# Designing an antibody against ribosome-binding factor A

The target is ribosome-binding factor A from the Bacteroidota/Chlorobiota group, a bacterial protein that helps the small ribosomal subunit mature. The site combines charged and nonpolar helix surfaces with neighbouring loops.

Target sequence: MSIRTERVASLIREELGTMLSREFSGSMEFGFTTVTETRVTPDLRTARVFVSIMGSAAKVEKTMAQIEKKKAYYRSELAERINLKFAPAIEFRLDKSLDNAMHIEELIKQIHKDDPKQPKDE

Starting antibody Fv: VH: QVQLVESGGGVVQPGRSLRLSCAASGFDIELNKMHWVRQAPGKGLEWVAVIWAFDGDKSYIESVKGRFTISRDNSKNTLYLQMNSLRVEDTAVYYCALLLQYSPRPVANWGQGTLVTVSS VL: DVVMTQSPLSLAVTLGQPASISCRSTQSLRDEFGRTYLNWFQQRPGQSPRRLIYKASNRDSGVPDRFSGSESGTDFTLKISRVEAEDVGLYYCMQGLQIPNTFGQGTKVEIK

Here is the predicted structure of the unmutated complex.
């Protein structure tokens, strides 16, 4: 149940992440794009894909519009790469939680600035 | 290294059943589309069936629908073809195949084949 | 069903000379994104098939560069620039766009 859905979500995250990263890598017009999270319905019919886009608000908006314009292509390509007869319908969402999480971590670091040592290996 | 090994062929009379097995190694069959292809003696290749990833849909050529069932056991990494109500025209070498066209690595592997002979 | 028709069905070639095999489909093998679902397979005597070409023109891993594929509409061509003794066998085209997938009748390549 969740194990199978998690495996599909992980494959979608990896494959779409590669596609979007390569498409917008080095672009002056669009922002560099990564996939941060993917959620898939248990029936494998819908995938919600959260993306993080670098750049100004205008560049982010332009990049999201381009991704939406090519949604059918990404869906078709995904089905080919992960060997599904029909790929899930893809819903792209801008990941705003990454900005919040980074902000919260920065605040936590400021609170603990008297001890920089965190036993976190490598 | 990808490897496919078929087994379960033999000589049977019309109307009988056989189950073919295809033991896979070097990849996870749950994540991959798998095919059965057959070749009657002295004849060409004929696609028989496919099973898509993640216990997905199955499809067959018309002449075997209702008689043949493609399946897999993910825990044994093994593909199956259950062949019921066998007919003389089902006589062939049966191959399992992994036929991937797309990135990051296109891969095509066939097993060695297993002979099924249906004769009275 | 998509019918795949190969020509010639038998081909005798002198070592070192080129060979050309044609395959025609009754329908387009392109999806709406321009991807072509045409494969070429080689079957040496007594062996399992081996893929040579996928997507009409891409050589599979380990396939010598003397093999090449091309497409023009629904016509597909496999070329061997210089036939070697190991190239003897049967050659098949296969379409992978529609279910059921279908093969051509096969072309036997021999050395004369």

Heavy- and light-chain residues carry the prefixes H: and L:, target residues carry none, and numbering is sequential along each chain. Every structure and binding effect here is computed, not measured. Each step is compared with the parent sequence, the best design so far.

## 1. Position L:35

Problem: What does swapping R to H at position L:35, in CDR-L1, do?

Solution: Predicted affinity falls. L:R35 hydrogen-bonds to S76 and forms a salt bridge with E77, whereas the shorter, mostly neutral histidine only grazes them and E80. The H:D55 salt bridge with R4 also disappears.

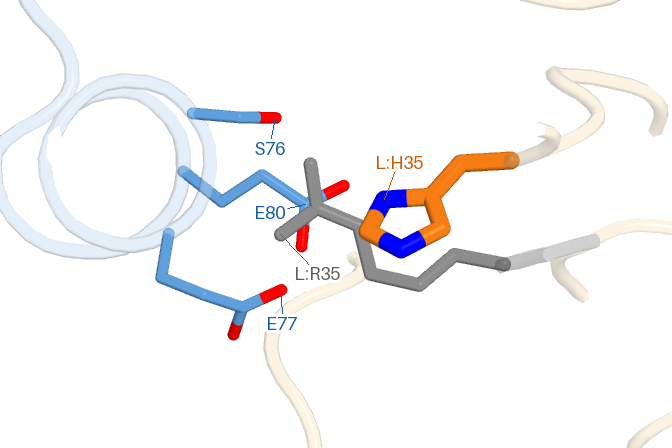
R to H at L:35 near S76, E77 and E80, with the old side chain gray, the new one orange and target residues blue. In every panel, a dashed line is a polar contact in that particular model; some don't hold up in repeat predictions, and the text doesn't count them.

## 2. Position H:57

Problem: How does D to S at position H:57, in CDR-H2, fare?

Solution: It is predicted to be tolerated, without gain, so the parent sequence stays. Serine rests against K85 as aspartate does. The bridge from H:D55 to R4 is lost again, suggesting that neither acid is essential.

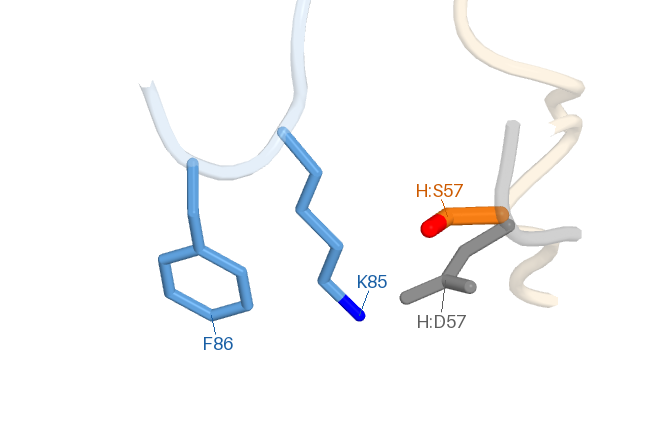
D to S at H:57, beside K85 and F86.

## 3. Positions H:54, H:102 and L:37

Problem: What happens with F to Y at position H:54, Y to E at H:102 and Y to W at L:37 together?

Solution: The design is far less likely to bind, by the model, which cannot place it reliably. In the parent sequence, H:F54 (CDR-H2) nestles among R4, V8, L11 and L84. H:Y102 (CDR-H3) lies against E80 and hydrogen-bonds to R81, while L:Y37 (CDR-L1) hydrogen-bonds to E80. A new acid near E80 could be repelled, but no single swap can be blamed.

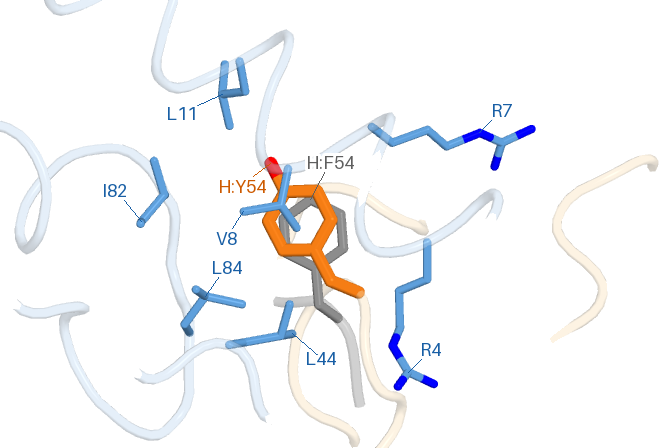
F to Y at H:54, among R4, V8, L11 and L84.

## 4. Position H:53

Problem: What follows from A to L at position H:53, in CDR-H2?

Solution: The swap is predicted to impair binding. The backbone hydrogen bond with N83 survives, but packing moves from N83 to L84, and neighbouring H:F54 loses L11. The larger side chain probably nudges the loop out of place.

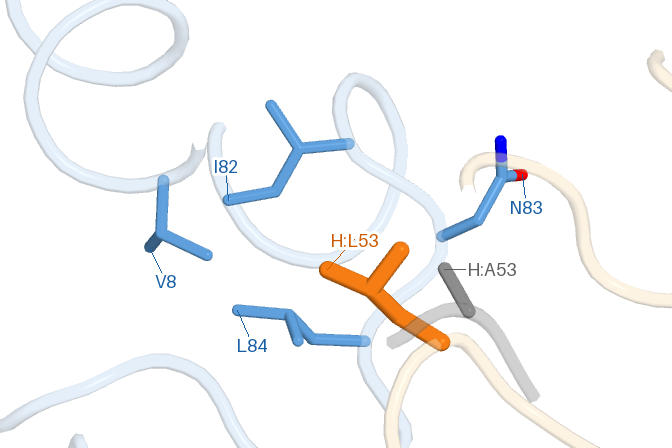
A to L at H:53, near N83 and L84.

## 5. Position L:33

Problem: What is the effect of F to Y at position L:33, in CDR-L1?

Solution: Predicted affinity holds level, and the swap is not kept. Both rings lie against A72, Y73 and S76. Tyrosine adds a hydrogen bond to the A72 backbone, which may only repay the cost of taking its hydroxyl out of water.

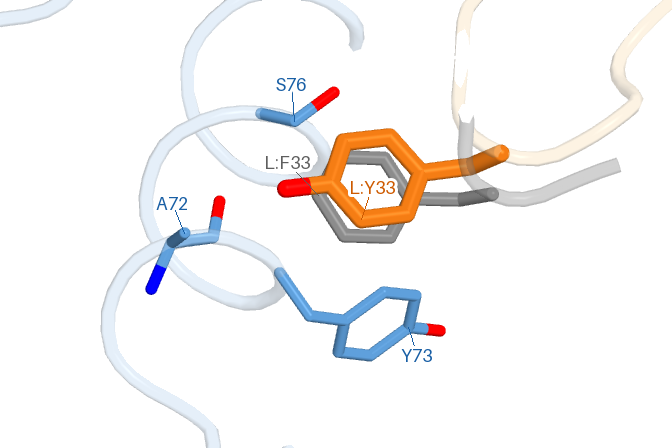
F to Y at L:33, beside A72, Y73 and S76.

## 6. Position H:54

Problem: How does F to I at position H:54 turn out?

Solution: The variant is a poorer predicted binder. Isoleucine keeps V8 and L84 and makes a backbone hydrogen bond to R4, but no longer packs against R4 or L11. It seems too short to span this patch.

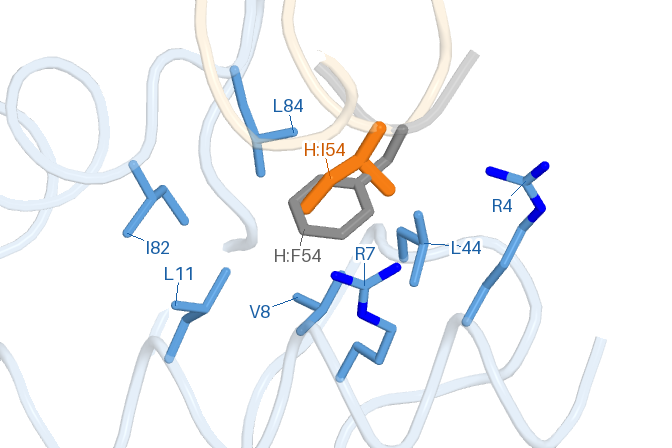
F to I at H:54, among R4, V8, L11 and L84.

## 7. Position L:35

Problem: What comes of R to Y at position L:35?

Solution: Predicted affinity falls sharply, and no trustworthy pose emerges. Tyrosine cannot reproduce arginine's salt bridge with E77, and its rigid ring may fit badly beside S76, though its contacts are unknown.

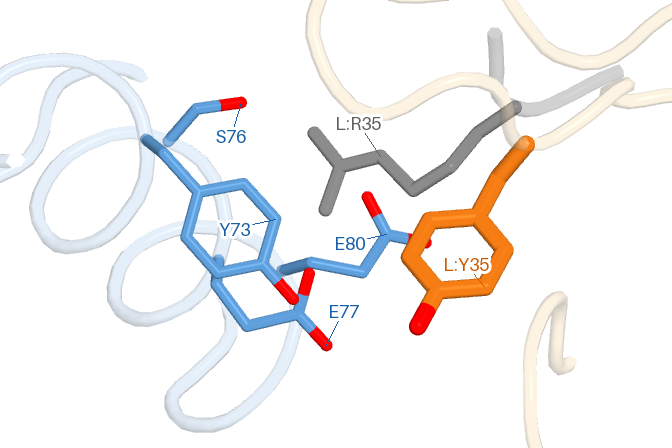
R to Y at L:35, laid onto the earlier design's pose near S76, E77 and E80.

## 8. Positions H:30, H:55 and L:33

Problem: What results from combining E to Q at position H:30, D to N at H:55 and F to I at L:33?

Solution: The trio is predicted to be damaging. In CDR-H1, H:Q30 gives up salt bridges with R4 and R7 and merely brushes R7. In CDR-H2, H:N55 trades its R4 bridge for contact with L44. L:I33 keeps Y73 and S76 but loses A72. New hydrogen bonds from H:S59 to K85 and L:R35 to the S76 backbone do not compensate, and the swaps' separate effects are unresolved.

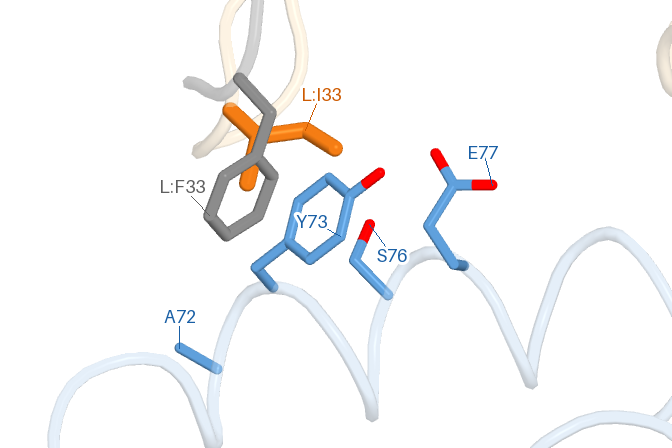
F to I at L:33, near A72, Y73 and S76.

## 9. Position H:31

Problem: What does L to I at position H:31, in CDR-H1, do?

Solution: Predicted affinity rises, and this becomes the parent sequence. The backbone hydrogen bond to N83 remains, while the side chain shifts from R7 to L11. A nonpolar partner plausibly suits it better than a charged one.

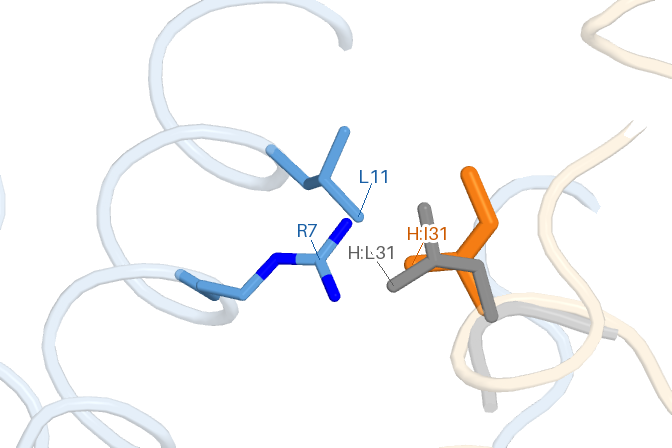
L to I at H:31, near R7 and L11.

## 10. Position H:55

Problem: How does D to F at position H:55 fare?

Solution: The design is about as likely to bind, by the model, and the parent sequence stays. Aspartate now only skims R4 and L44, whereas phenylalanine packs against L44 and L84. The contacts do not explain why this brings no gain.

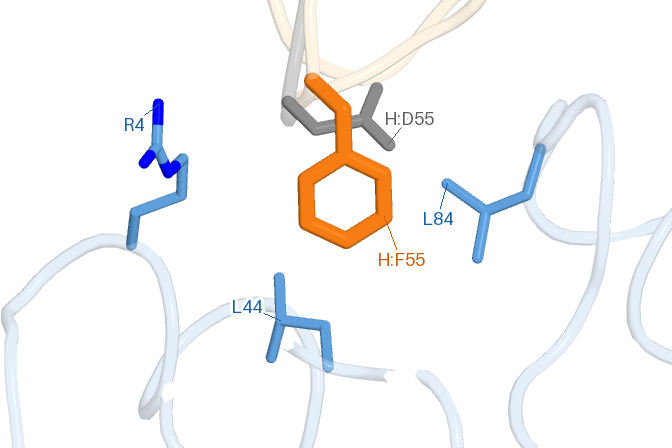
D to F at H:55, near R4, L44 and L84.

## 11. Position H:54

Problem: What happens with F to L at position H:54?

Solution: The variant is a much poorer predicted binder. Leucine retains V8 and L84 but loses the ring's packing against R4, R7 and L11. Hydrogen bonds from its backbone to R4 and from H:N32 to N83 do not rescue it. As with isoleucine, the ring's broad reach appears to be missed.

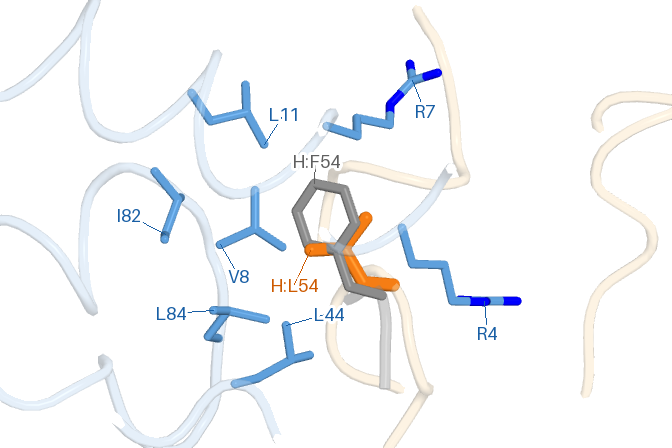
F to L at H:54, among R4, R7, V8, L11 and L84.

## 12. Position H:57

Problem: What is the effect of D to I at position H:57?

Solution: The swap is predicted to be advantageous and is carried forward. Isoleucine keeps the contact with K85 and also reaches F86. Since serine makes no difference here, the benefit probably comes from added nonpolar contact rather than removal of the charge.

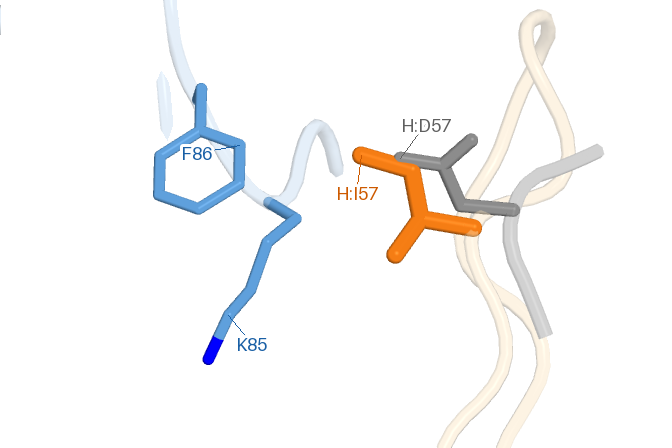
D to I at H:57, beside K85 and F86.

## 13. Position H:55

Problem: What follows from D to P at position H:55?

Solution: Binding is predicted to weaken. Both residues touch L44, and H:E30 and H:F54 even gain packing against R7, so the contacts offer no explanation. Proline's restricted backbone may strain the loop.

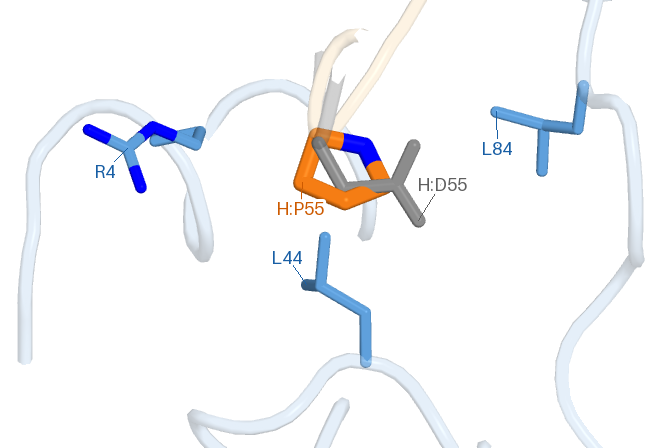
D to P at H:55, near R4, L44 and L84.

## 14. Position H:54

Problem: How does F to Y at position H:54 fare alone?

Solution: It is predicted to be severely damaging. Tyrosine still packs against R4, V8, L11 and L84, but the backbone hydrogen bond that H:F54 now makes to R4 is gone. The hydroxyl may be hard to accommodate in this largely nonpolar patch, which could also have contributed in step 3.

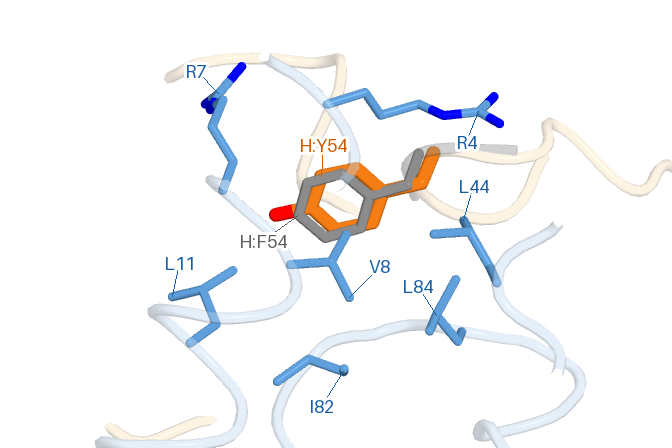
F to Y at H:54, among R4, V8, L11 and L84.

## 15. Position H:55

Problem: What comes of D to Y at position H:55?

Solution: Predicted affinity drops. Tyrosine keeps L44, adds packing against R4 and hydrogen-bonds to the P42 backbone, none of which explains the decline. Phenylalanine is tolerated in an earlier parent sequence, so bulk alone is an unlikely cause.

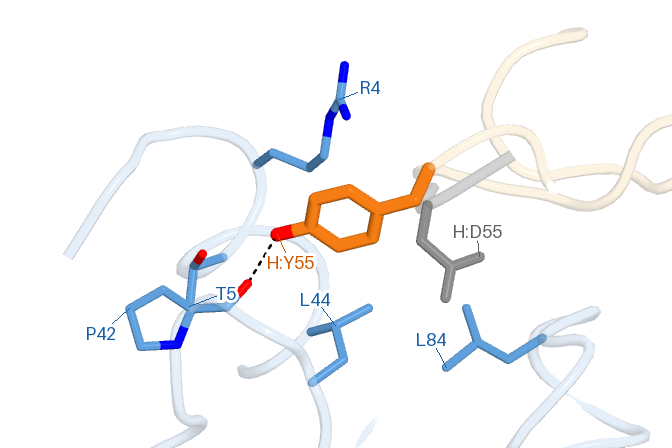
D to Y at H:55, near R4, P42 and L44.

## 16. Positions H:32, H:106 and L:101

Problem: What results from N to Q at position H:32, P to A at H:106 and N to F at L:101 together?

Solution: The combination is predicted to improve binding and is kept. In CDR-H1, the longer H:Q32 hydrogen-bonds to N83, which H:N32 only grazes in the parent sequence. Positions H:106 (CDR-H3) and L:101 (CDR-L3) make no lasting target contact before or after. Yet H:R105 gains salt bridges with E14 and E15, and L:K55 gains one with E80, while L:R35 loses packing against S76. Removing proline may let CDR-H3 rearrange, but no swap can be credited individually.

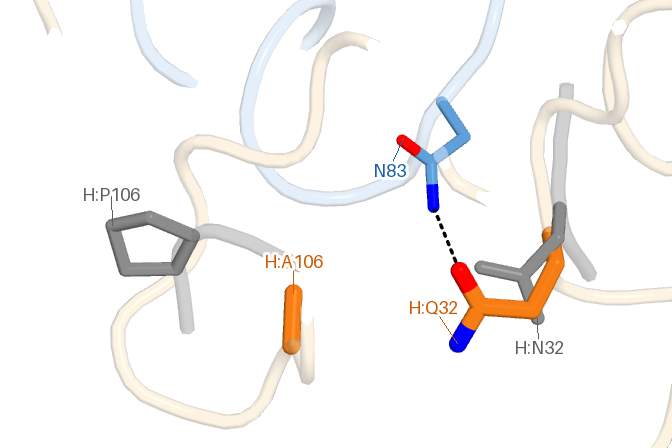
N to Q at H:32 and P to A at H:106, with N83 drawn.

## What this target wants

The best design combines the swaps from steps 9, 12 and 16. It is a far better predicted binder than the start, with a confidently modelled interface.

Final sequence: VH: QVQLVESGGGVVQPGRSLRLSCAASGFDIEIQKMHWVRQAPGKGLEWVAVIWAFDGIKSYIESVKGRFTISRDNSKNTLYLQMNSLRVEDTAVYYCALLLQYSPRAVANWGQGTLVTVSS VL: DVVMTQSPLSLAVTLGQPASISCRSTQSLRDEFGRTYLNWFQQRPGQSPRRLIYKASNRDSGVPDRFSGSESGTDFTLKISRVEAEDVGLYYCMQGLQIPFTFGQGTKVEIK

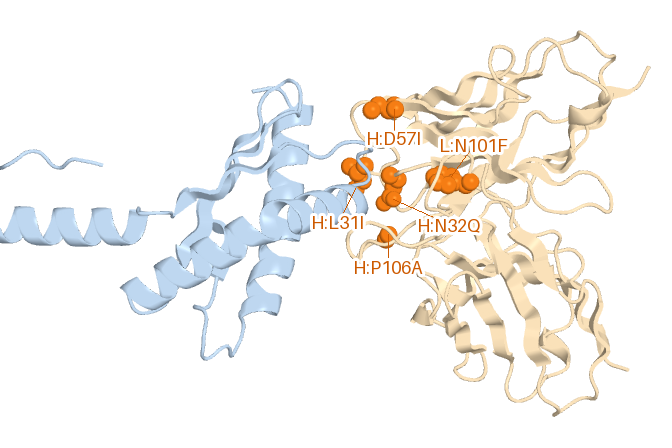
The final complex, with the target pale blue, the binder pale orange and side chains that differ from the start as orange spheres.

The predictions favor phenylalanine at H:54, covering R4, V8, L11 and L84, with a small H:A53 beside it. They favor isoleucine at H:57, against K85 and F86, and at H:31, although that residue's L11 contact does not persist in the final model. N83 is held by the backbones of H:31 and H:53 and by H:Q32.

Complementary charges surround this core: H:D28 and H:E30 pair with R7, H:R105 with E14 and E15, L:K55 with E80, and L:R35 with E77. Of these, only L:R35 is tested alone. Aromatic rings complete the interface, with H:Y102 and L:Y37 at E80 and either phenylalanine or tyrosine at L:33.

The predictions argue against isoleucine, leucine or tyrosine at H:54, leucine at H:53, histidine or tyrosine at L:35, and proline or tyrosine at H:55. An extra hydrogen bond alone is no promise of higher predicted affinity.